The target is a 2-iminobutanoate/2-iminopropanoate deaminase from Alphaproteobacteria, or possibly one domain of it. Its site combines a helical face with neighboring strands and loops. The binder is a 74-residue minibinder, and each trial edits the best design so far, called the current lead. All structures and effects on binding are predicted by a model, with nothing measured by assay.

Target sequence: MTNIYRNPENSYSLRSVEVPTDSRMLFISGQTATDKDGNTPSDPDIQADIVYKKIIESLDQAGMTKEDLVKTNVYITDPKYTPSVYKAGQKYNPNSKQAGTLVYVKALASPEVFIEIEAIAAKK

Starting binder sequence: SSDENLTPEEKEIKAEIEREFMERAAKRGFPEEDARDFLEYFNEKVGSFLGMPGSREQLLSSLLYMLEVWREEQ

Predicted complex (target, then binder):
């Protein structure tokens, strides 16, 4: 059995993705652009690129690709950073078949962090 | 991806969203020129908003919120 993708006729992400019980699941912790030294770039375009790269690295480590993503949750601290996330998404996650959430939050782990993305993937 | 990579259905959906965005921006009192300038900026920066997370209503709400903040910074 394969994933069941349900998309209302005017959707920009899928209404739902139903995963069969015989799939292995990957839950990717929220990723930010903070590096191992605790430094976070101030450019939101650079932050978004790093976040998506970390999602891709997590998929690769599990033997998966972006095609295996089924859910993405995007957390942003200000709407002015949202175009940076969309731009990076075109580069790293184009034409994805996944359910999605995007919300604005008061703060993330520190004031330098503008963007955090968590994800779920599934593969047979 | 750019408009050239969109199916006819996807192009129609994009046009419907942009038309509804312009209507909602006008109802909220944003000048038409500002809303059009924002869409131009957004499309050039982003390429395409199809396939991004959230429902159509969430996307429209986010576009309007982005317009508000973008306009304050002009």
């Amino acid at each position: 059995m394969t994933n069941i993708y349900r998309n209302p006729e005017n959707s920009y992400s899928l209404r739902s993705v139903e995963v069969p019980t015989d799939s292995r699941m990957l839950f990717i912790s929220g990723q930010t652009a903070t590096d191992k030294d605790g430094n976070t770039p101030s450019d939101p375009d650079i932050q978004a690129d790093i976040v998506y790269k970390k999602i891709i690295e997590s998929l690769d480590q599990a033997g998966m690709t972006k095609e295996d993503l089924v859910k993405t949750n995007v957390y942003i601290t200000d709407p002015k950073y949202t175009p940076s996330v969309y731009k990076a998404g075109q580069k790293y996650n184009p034409n994805s078949k996944q359910a999605g959430t995007l919300v604005y939050v008061k703060a993330l782990a520190s004031p330098e962090v503008f963007i955090e993305i968590e994800a779920i993937a599934a593969k047979k | 991806s750019s408009d050239e990579n969109l199916t006819p259905e996807e192009k129609e959906i994009k046009a419907e969203i942009e038309r509804e965005f312009m209507e909602r921006a006008a109802k909220r009192g944003f000048p038409e020129e500002d809303a059009r300038d924002f869409l131009e900026y957004f499309n050039e920066k982003v390429g395409s908003f199809l396939g991004m997370p959230g429902s159509r209503e969430q996307l429209l709400s986010s576009l309007l919120y982005m317009l508000e903040v973008w306009r304050e910074e002009q």

At the start, the binder's first helix rests on target Y12, its second on P83 and Y86, and its third mainly along P79 to P83 and Y104. The loop between the second and third helices reaches the target strand at G100 to L102. Edited positions always belong to the binder.

## Trial 1: position 13

The edit is I to L at position 13, where the first-helix isoleucine lies against target Y12. The resulting complex is predicted to be about as tight as that of the starting design, which remains the current lead. Leucine keeps the contact and adds target S11, suggesting that either aliphatic shape serves here.

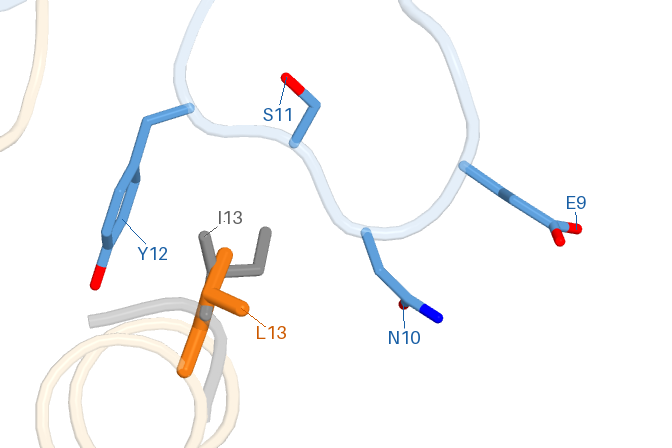
I to L at position 13, with the old side chain in gray, the new one in orange and target E9 to Y12 in blue. These views use one predicted model apiece and draw its polar contacts as dashes; only those that persist from model to model count as bonds in the text.

## Trial 2: positions 13, 46 and 66

The edits are I to F at position 13, V to D at position 46 and M to K at position 66. On the target, the isoleucine touches Y12, the valine P83 and Y86, and the methionine P79, T82 and P83. For this variant, predicted binding deteriorates sharply. No reliable pose emerges. Placing two charges against largely nonpolar surface is a plausible cause, although no edit is isolated.

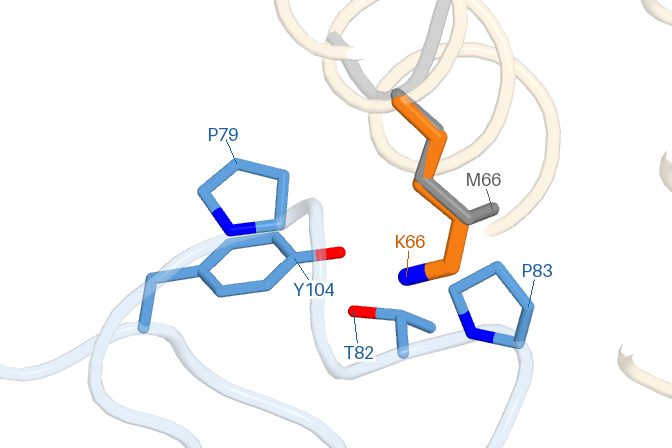
M to K at position 66, overlaid on the earlier design's pose beside target P79, T82, P83 and Y104.

## Trial 3: positions 13, 46 and 48

This trial combines I to S at position 13, V to I at position 46 and S to L at position 48. The first two original residues meet target Y12, P83 and Y86, while the backbone at 48 hydrogen-bonds to target Q90. Here the edits lower modelled binding. The binder cannot be placed with confidence, so contacts do not explain the loss.

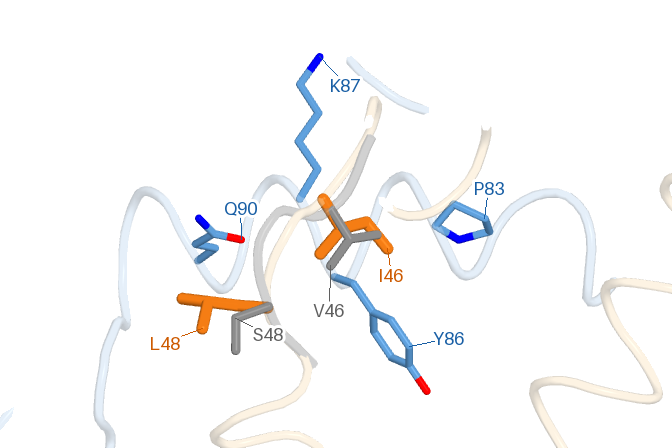
V to I at position 46 and S to L at position 48, near target P83, Y86, K87 and Q90.

## Trial 4: positions 17, 42 and 52

The edits are I to Y at position 17, which touches target Y12, with F to H at position 42 and M to I at position 52, which both touch target Y86. Together, these changes decrease the binder's predicted affinity. The pose is uncertain, though the more polar histidine may cover the target tyrosine less well than phenylalanine.

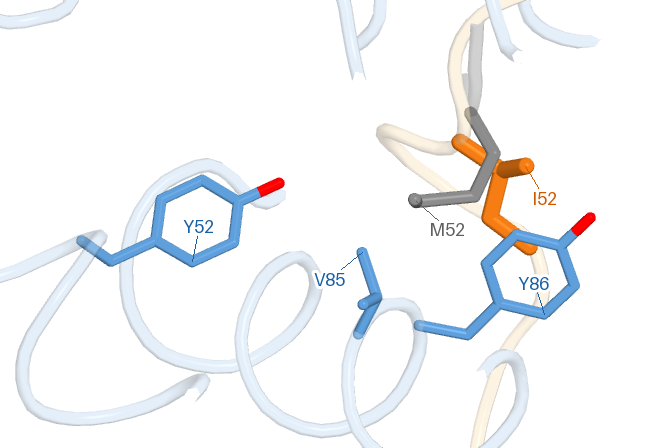
M to I at position 52, with target Y52, V85 and Y86.

## Trial 5: positions 42, 50 and 66

This trial evaluates F to M at position 42, L to F at position 50 and M to Y at position 66. The old residues contact target Y86, Y12 and the P79, T82 and P83 patch, respectively. This binder is expected to bind more weakly than the current lead. Its placement is unresolved, so crowding by the two new rings is only a conjecture.

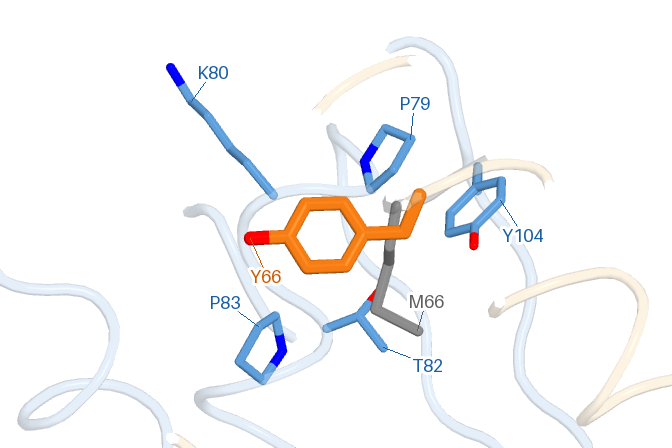
M to Y at position 66, with target P79, T82, P83 and Y104.

## Trial 6: positions 45, 56 and 69

The edits are K to R at position 45, R to Y at position 56 and V to L at position 69. Binder K45 forms a salt bridge with target D45 and rests on P83, near the like-charged K87. Binder R56 grazes target N10 and Y12, and binder V69 meets target P79 and K80. Compared with the current lead, the variant shows a loss of computed affinity.

The new arginine keeps the lysine's contacts and adds a hydrogen bond to target S84, while the tyrosine only brushes target S13. Leucine loses target K80, whose salt bridge with binder E73 also disappears. Extra bulk at 69 may disturb that pairing.

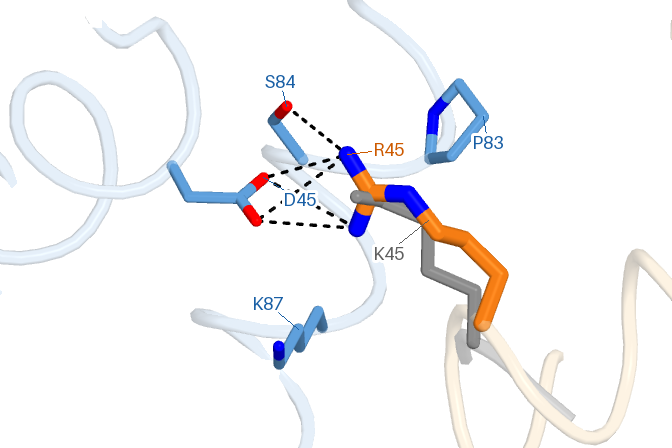
K to R at position 45, among target D45, P83, S84 and K87.

## Trial 7: position 69

The edit is V to A at position 69, where the third-helix valine sits against target P79 and K80. The complex is predicted to be tighter, and this variant becomes the current lead. Alanine retains both contacts, and the backbone of binder G51 gains a hydrogen bond to target S96. A smaller side chain may let the helix settle more comfortably.

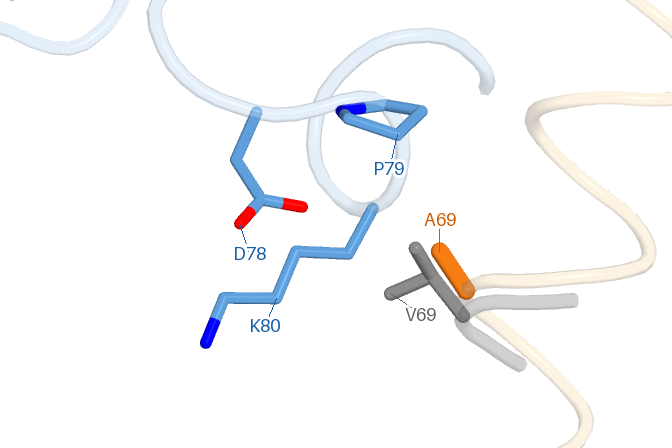
V to A at position 69, beside target D78, P79 and K80.

## Trial 8: positions 51, 58 and 65

The edits are G to N at position 51, Q to A at position 58 and Y to L at position 65. The glycine backbone hydrogen-bonds to target S96, the glutamine skims target G100 to L102, and the tyrosine contacts target P79 and Y104. For this variant, predicted binding is essentially unchanged, and the current lead stays. Asparagine trades the hydrogen bonds for packing, alanine makes no lasting contact, and leucine keeps both partners. Position 65 may therefore not need an aromatic ring.

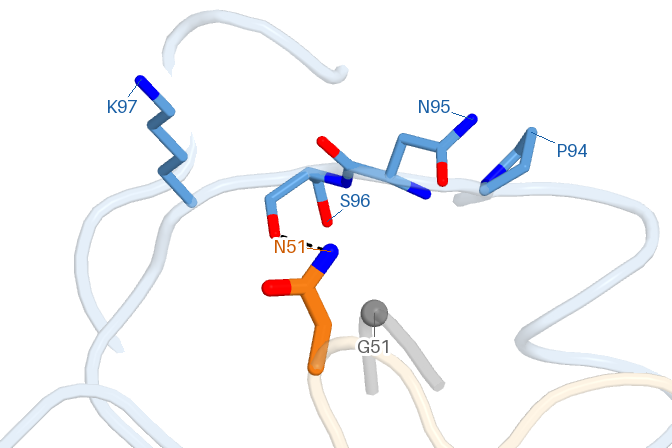
G to N at position 51, near target P94 to K97.

## Trial 9: positions 49, 59 and 62

This trial makes F to P at position 49, L to Q at position 59 and S to Q at position 62. The phenylalanine touches target Y86, the leucine target Y12 and Y86, and the serine only just reaches target L102 and Y104. Here the edits raise modelled binding, and all three are carried forward.

The pose shifts. Positions 49 and 59 lose steady contact, while binder Q62 lies against target Y104 and hydrogen-bonds to it. Binder Y41, K45 and P53 gain target P83, S84 and Y86, respectively, while binder G51 and M66 lose their links to target S96 and P79. The benefit may come from glutamine's longer reach at 62 or from the overall repositioning.

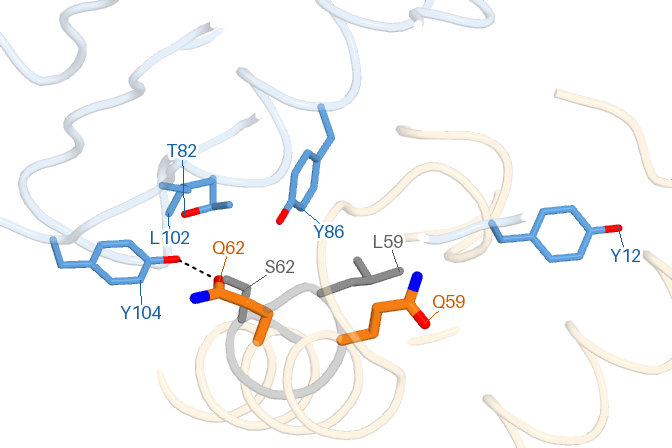
S to Q at position 62 and L to Q at position 59, with target Y12, Y86, L102 and Y104.

## Trial 10: position 46

The edit is V to I at position 46, where the second-helix valine contacts target P83 and Y86. This change greatly decreases the binder's predicted affinity. No dependable pose remains. Because isoleucine adds only one carbon, the space here appears tightly limited.

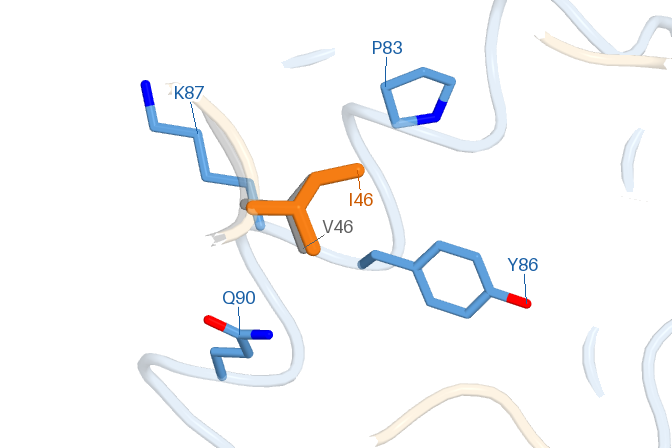
V to I at position 46, facing target P83, Y86, K87 and Q90.

## Trial 11: position 53

This trial evaluates P to I at position 53, a loop residue resting on target Y86. This binder is expected to bind more strongly and becomes the current lead. Isoleucine reaches target V74, G100, T101 and L102, and its backbone hydrogen-bonds to target Y86. Binder Q62 switches its hydrogen bond from target Y104 to Y86, while binder F42 and K45 lose target Y86 and S84, respectively. The branched side chain probably suits the nonpolar strand surface, and replacing proline also frees a backbone amide.

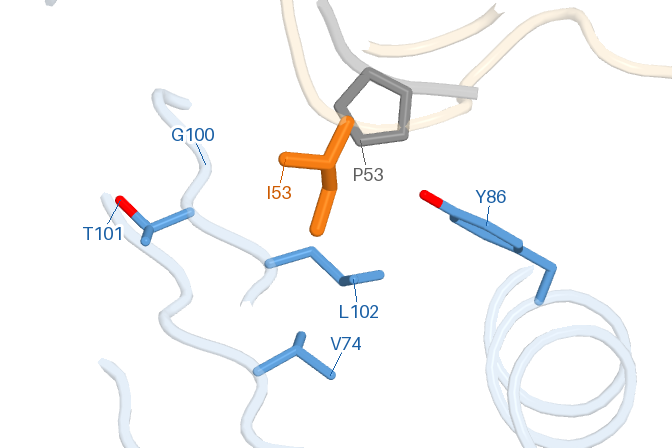
P to I at position 53, with target V74, Y86 and G100 to L102.

## Trial 12: positions 46, 50 and 54

The edits are V to T at position 46, L to V at position 50 and G to R at position 54. The old valine meets target P83 and Y86, the leucine target Y12, and the glycine backbone hydrogen-bonds to target S13. Relative to the current lead, the variant shows a large loss of computed affinity. Without a trustworthy pose, a buried hydroxyl, a shorter reach and lost loop flexibility all remain possible causes.

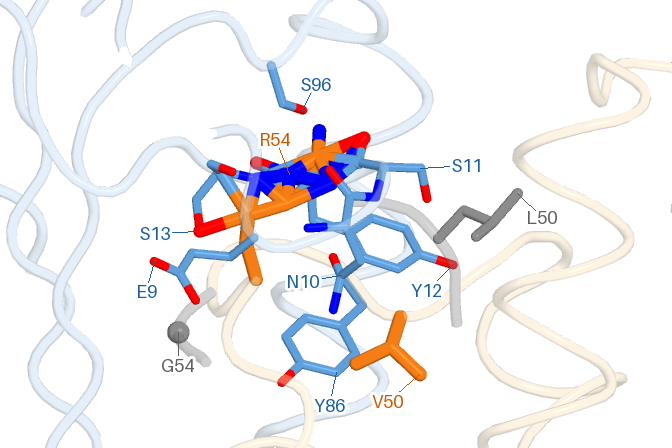
G to R at position 54 and L to V at position 50, near target Y12, S13 and Y86.

## Trial 13: positions 45, 51 and 53

The edits are K to F at position 45, G to N at position 51 and I to P at position 53. The lysine pairs with target D45 and touches P83 and K87, the glycine grazes target Y86, and the isoleucine covers the target strands. The complex is predicted to be much looser than with the current lead. Phenylalanine and asparagine merely brush target K87 and Q90, respectively. Proline meets only target Y86 and G100, and binder M66 gains target Y86. Losing both the salt bridge and most strand packing probably accounts for the result.

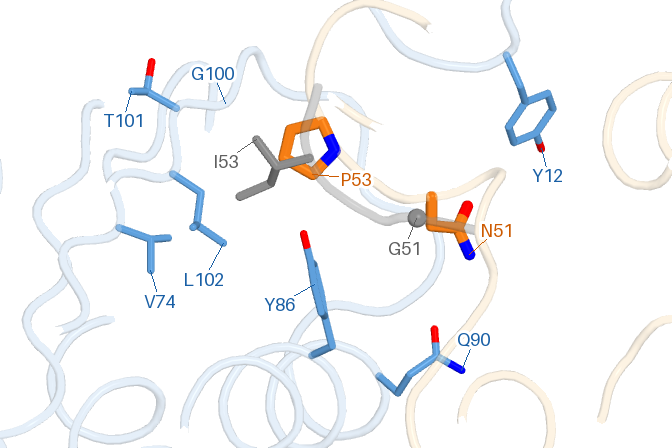
I to P at position 53 and G to N at position 51, with target V74, Y86, Q90 and G100 to L102.

## Trial 14: position 46

The edit is V to E at position 46, replacing the valine against target P83 and Y86. For this variant, predicted binding deteriorates severely. Glutamate only grazes target K87. Binder K45 loses target D45 and P83, and binder Y41 also leaves P83, although binder F42 and M66 gain target Y86. A carboxylate seems to unseat the second helix from this nonpolar patch.

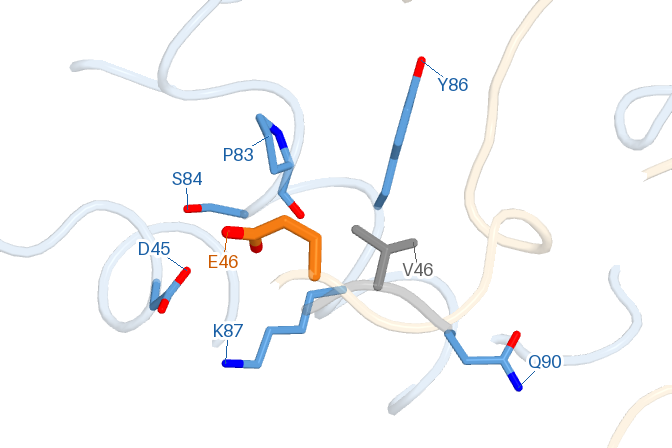
V to E at position 46, near target D45, P83, Y86 and K87.

## Trial 15: position 62

The edit is Q to Y at position 62, where glutamine hydrogen-bonds to target Y86 and touches L102. Here the edit lowers modelled binding substantially. Tyrosine gives up both contacts for target T82, probably because its rigid ring cannot put a polar group where glutamine does.

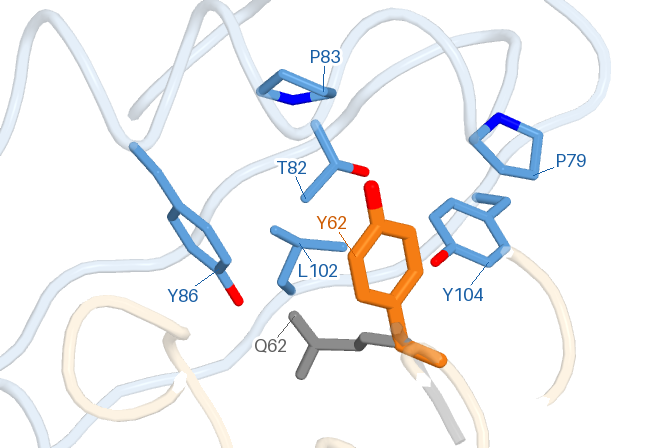
Q to Y at position 62, among target T82, Y86, L102 and Y104.

## Trial 16: position 52

The edit is M to I at position 52, where the loop methionine leans on target Y86. This change does not appreciably alter predicted affinity and is not kept. Isoleucine preserves the contact, suggesting tolerance for either nonpolar shape, although binder I13 loses target Y12.

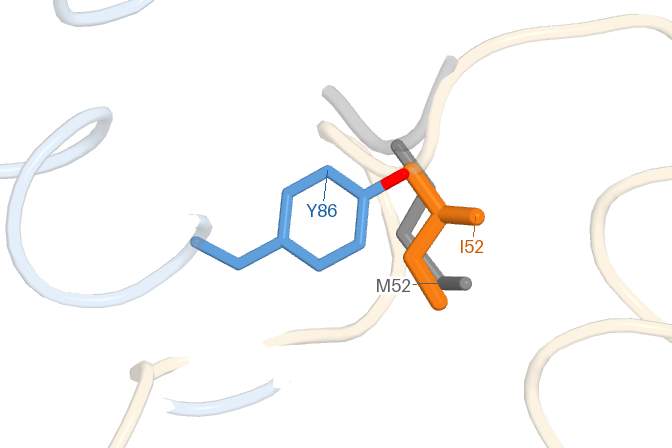
M to I at position 52, beside target Y86.

## Trial 17: position 69

This trial evaluates A to Q at position 69, where alanine contacts target P79 and K80. This binder is expected to bind more weakly than the current lead. Glutamine keeps only target P79, as leucine does in trial 6, consistent with a preference for a small residue.

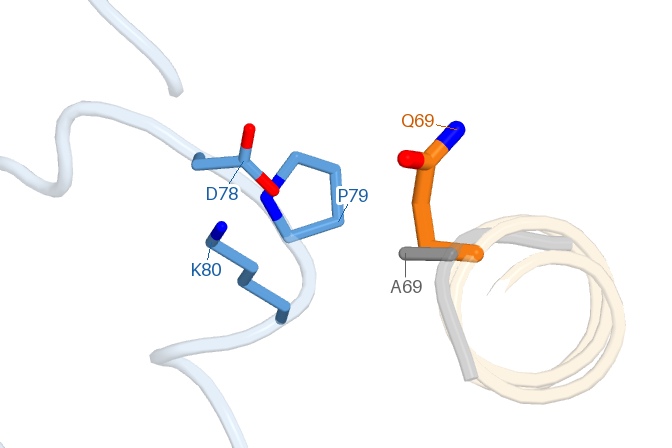
A to Q at position 69, beside target D78, P79 and K80.

## The resulting design

The best design is that of trial 11, with far better predicted binding than the start. It carries V to A at position 69, F to P at position 49, L to Q at position 59, S to Q at position 62 and P to I at position 53.

Final binder sequence: SSDENLTPEEKEIKAEIEREFMERAAKRGFPEEDARDFLEYFNEKVGSPLGMIGSREQQLSQLLYMLEAWREEQ

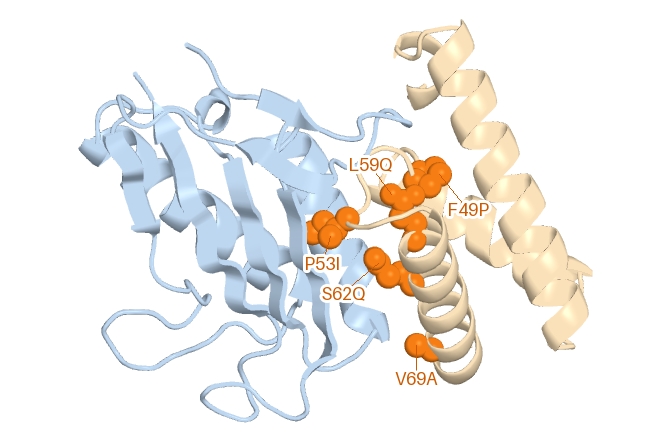
The final complex, with the target in pale blue, the binder in pale orange and side chains that differ from the start as orange spheres.

The predictions favor closely fitted nonpolar side chains on the binder: valine at 46 against target P83 and Y86, isoleucine at 53 on the strands around target V74 and L102, and alanine at 69 beside target P79 and K80. They also favor glutamine at 62, hydrogen-bonded to target Y86. The best design retains salt bridges from binder K45 to target D45 and from binder E73 to target K80, along with contacts from binder L50, G54 and M66, although none is tested alone. Positions 13, 52 and 65 appear to accept aliphatic substitutes. The predictions disfavor negative charge or extra bulk at 46, proline at 53, tyrosine at 62 and larger side chains at 69.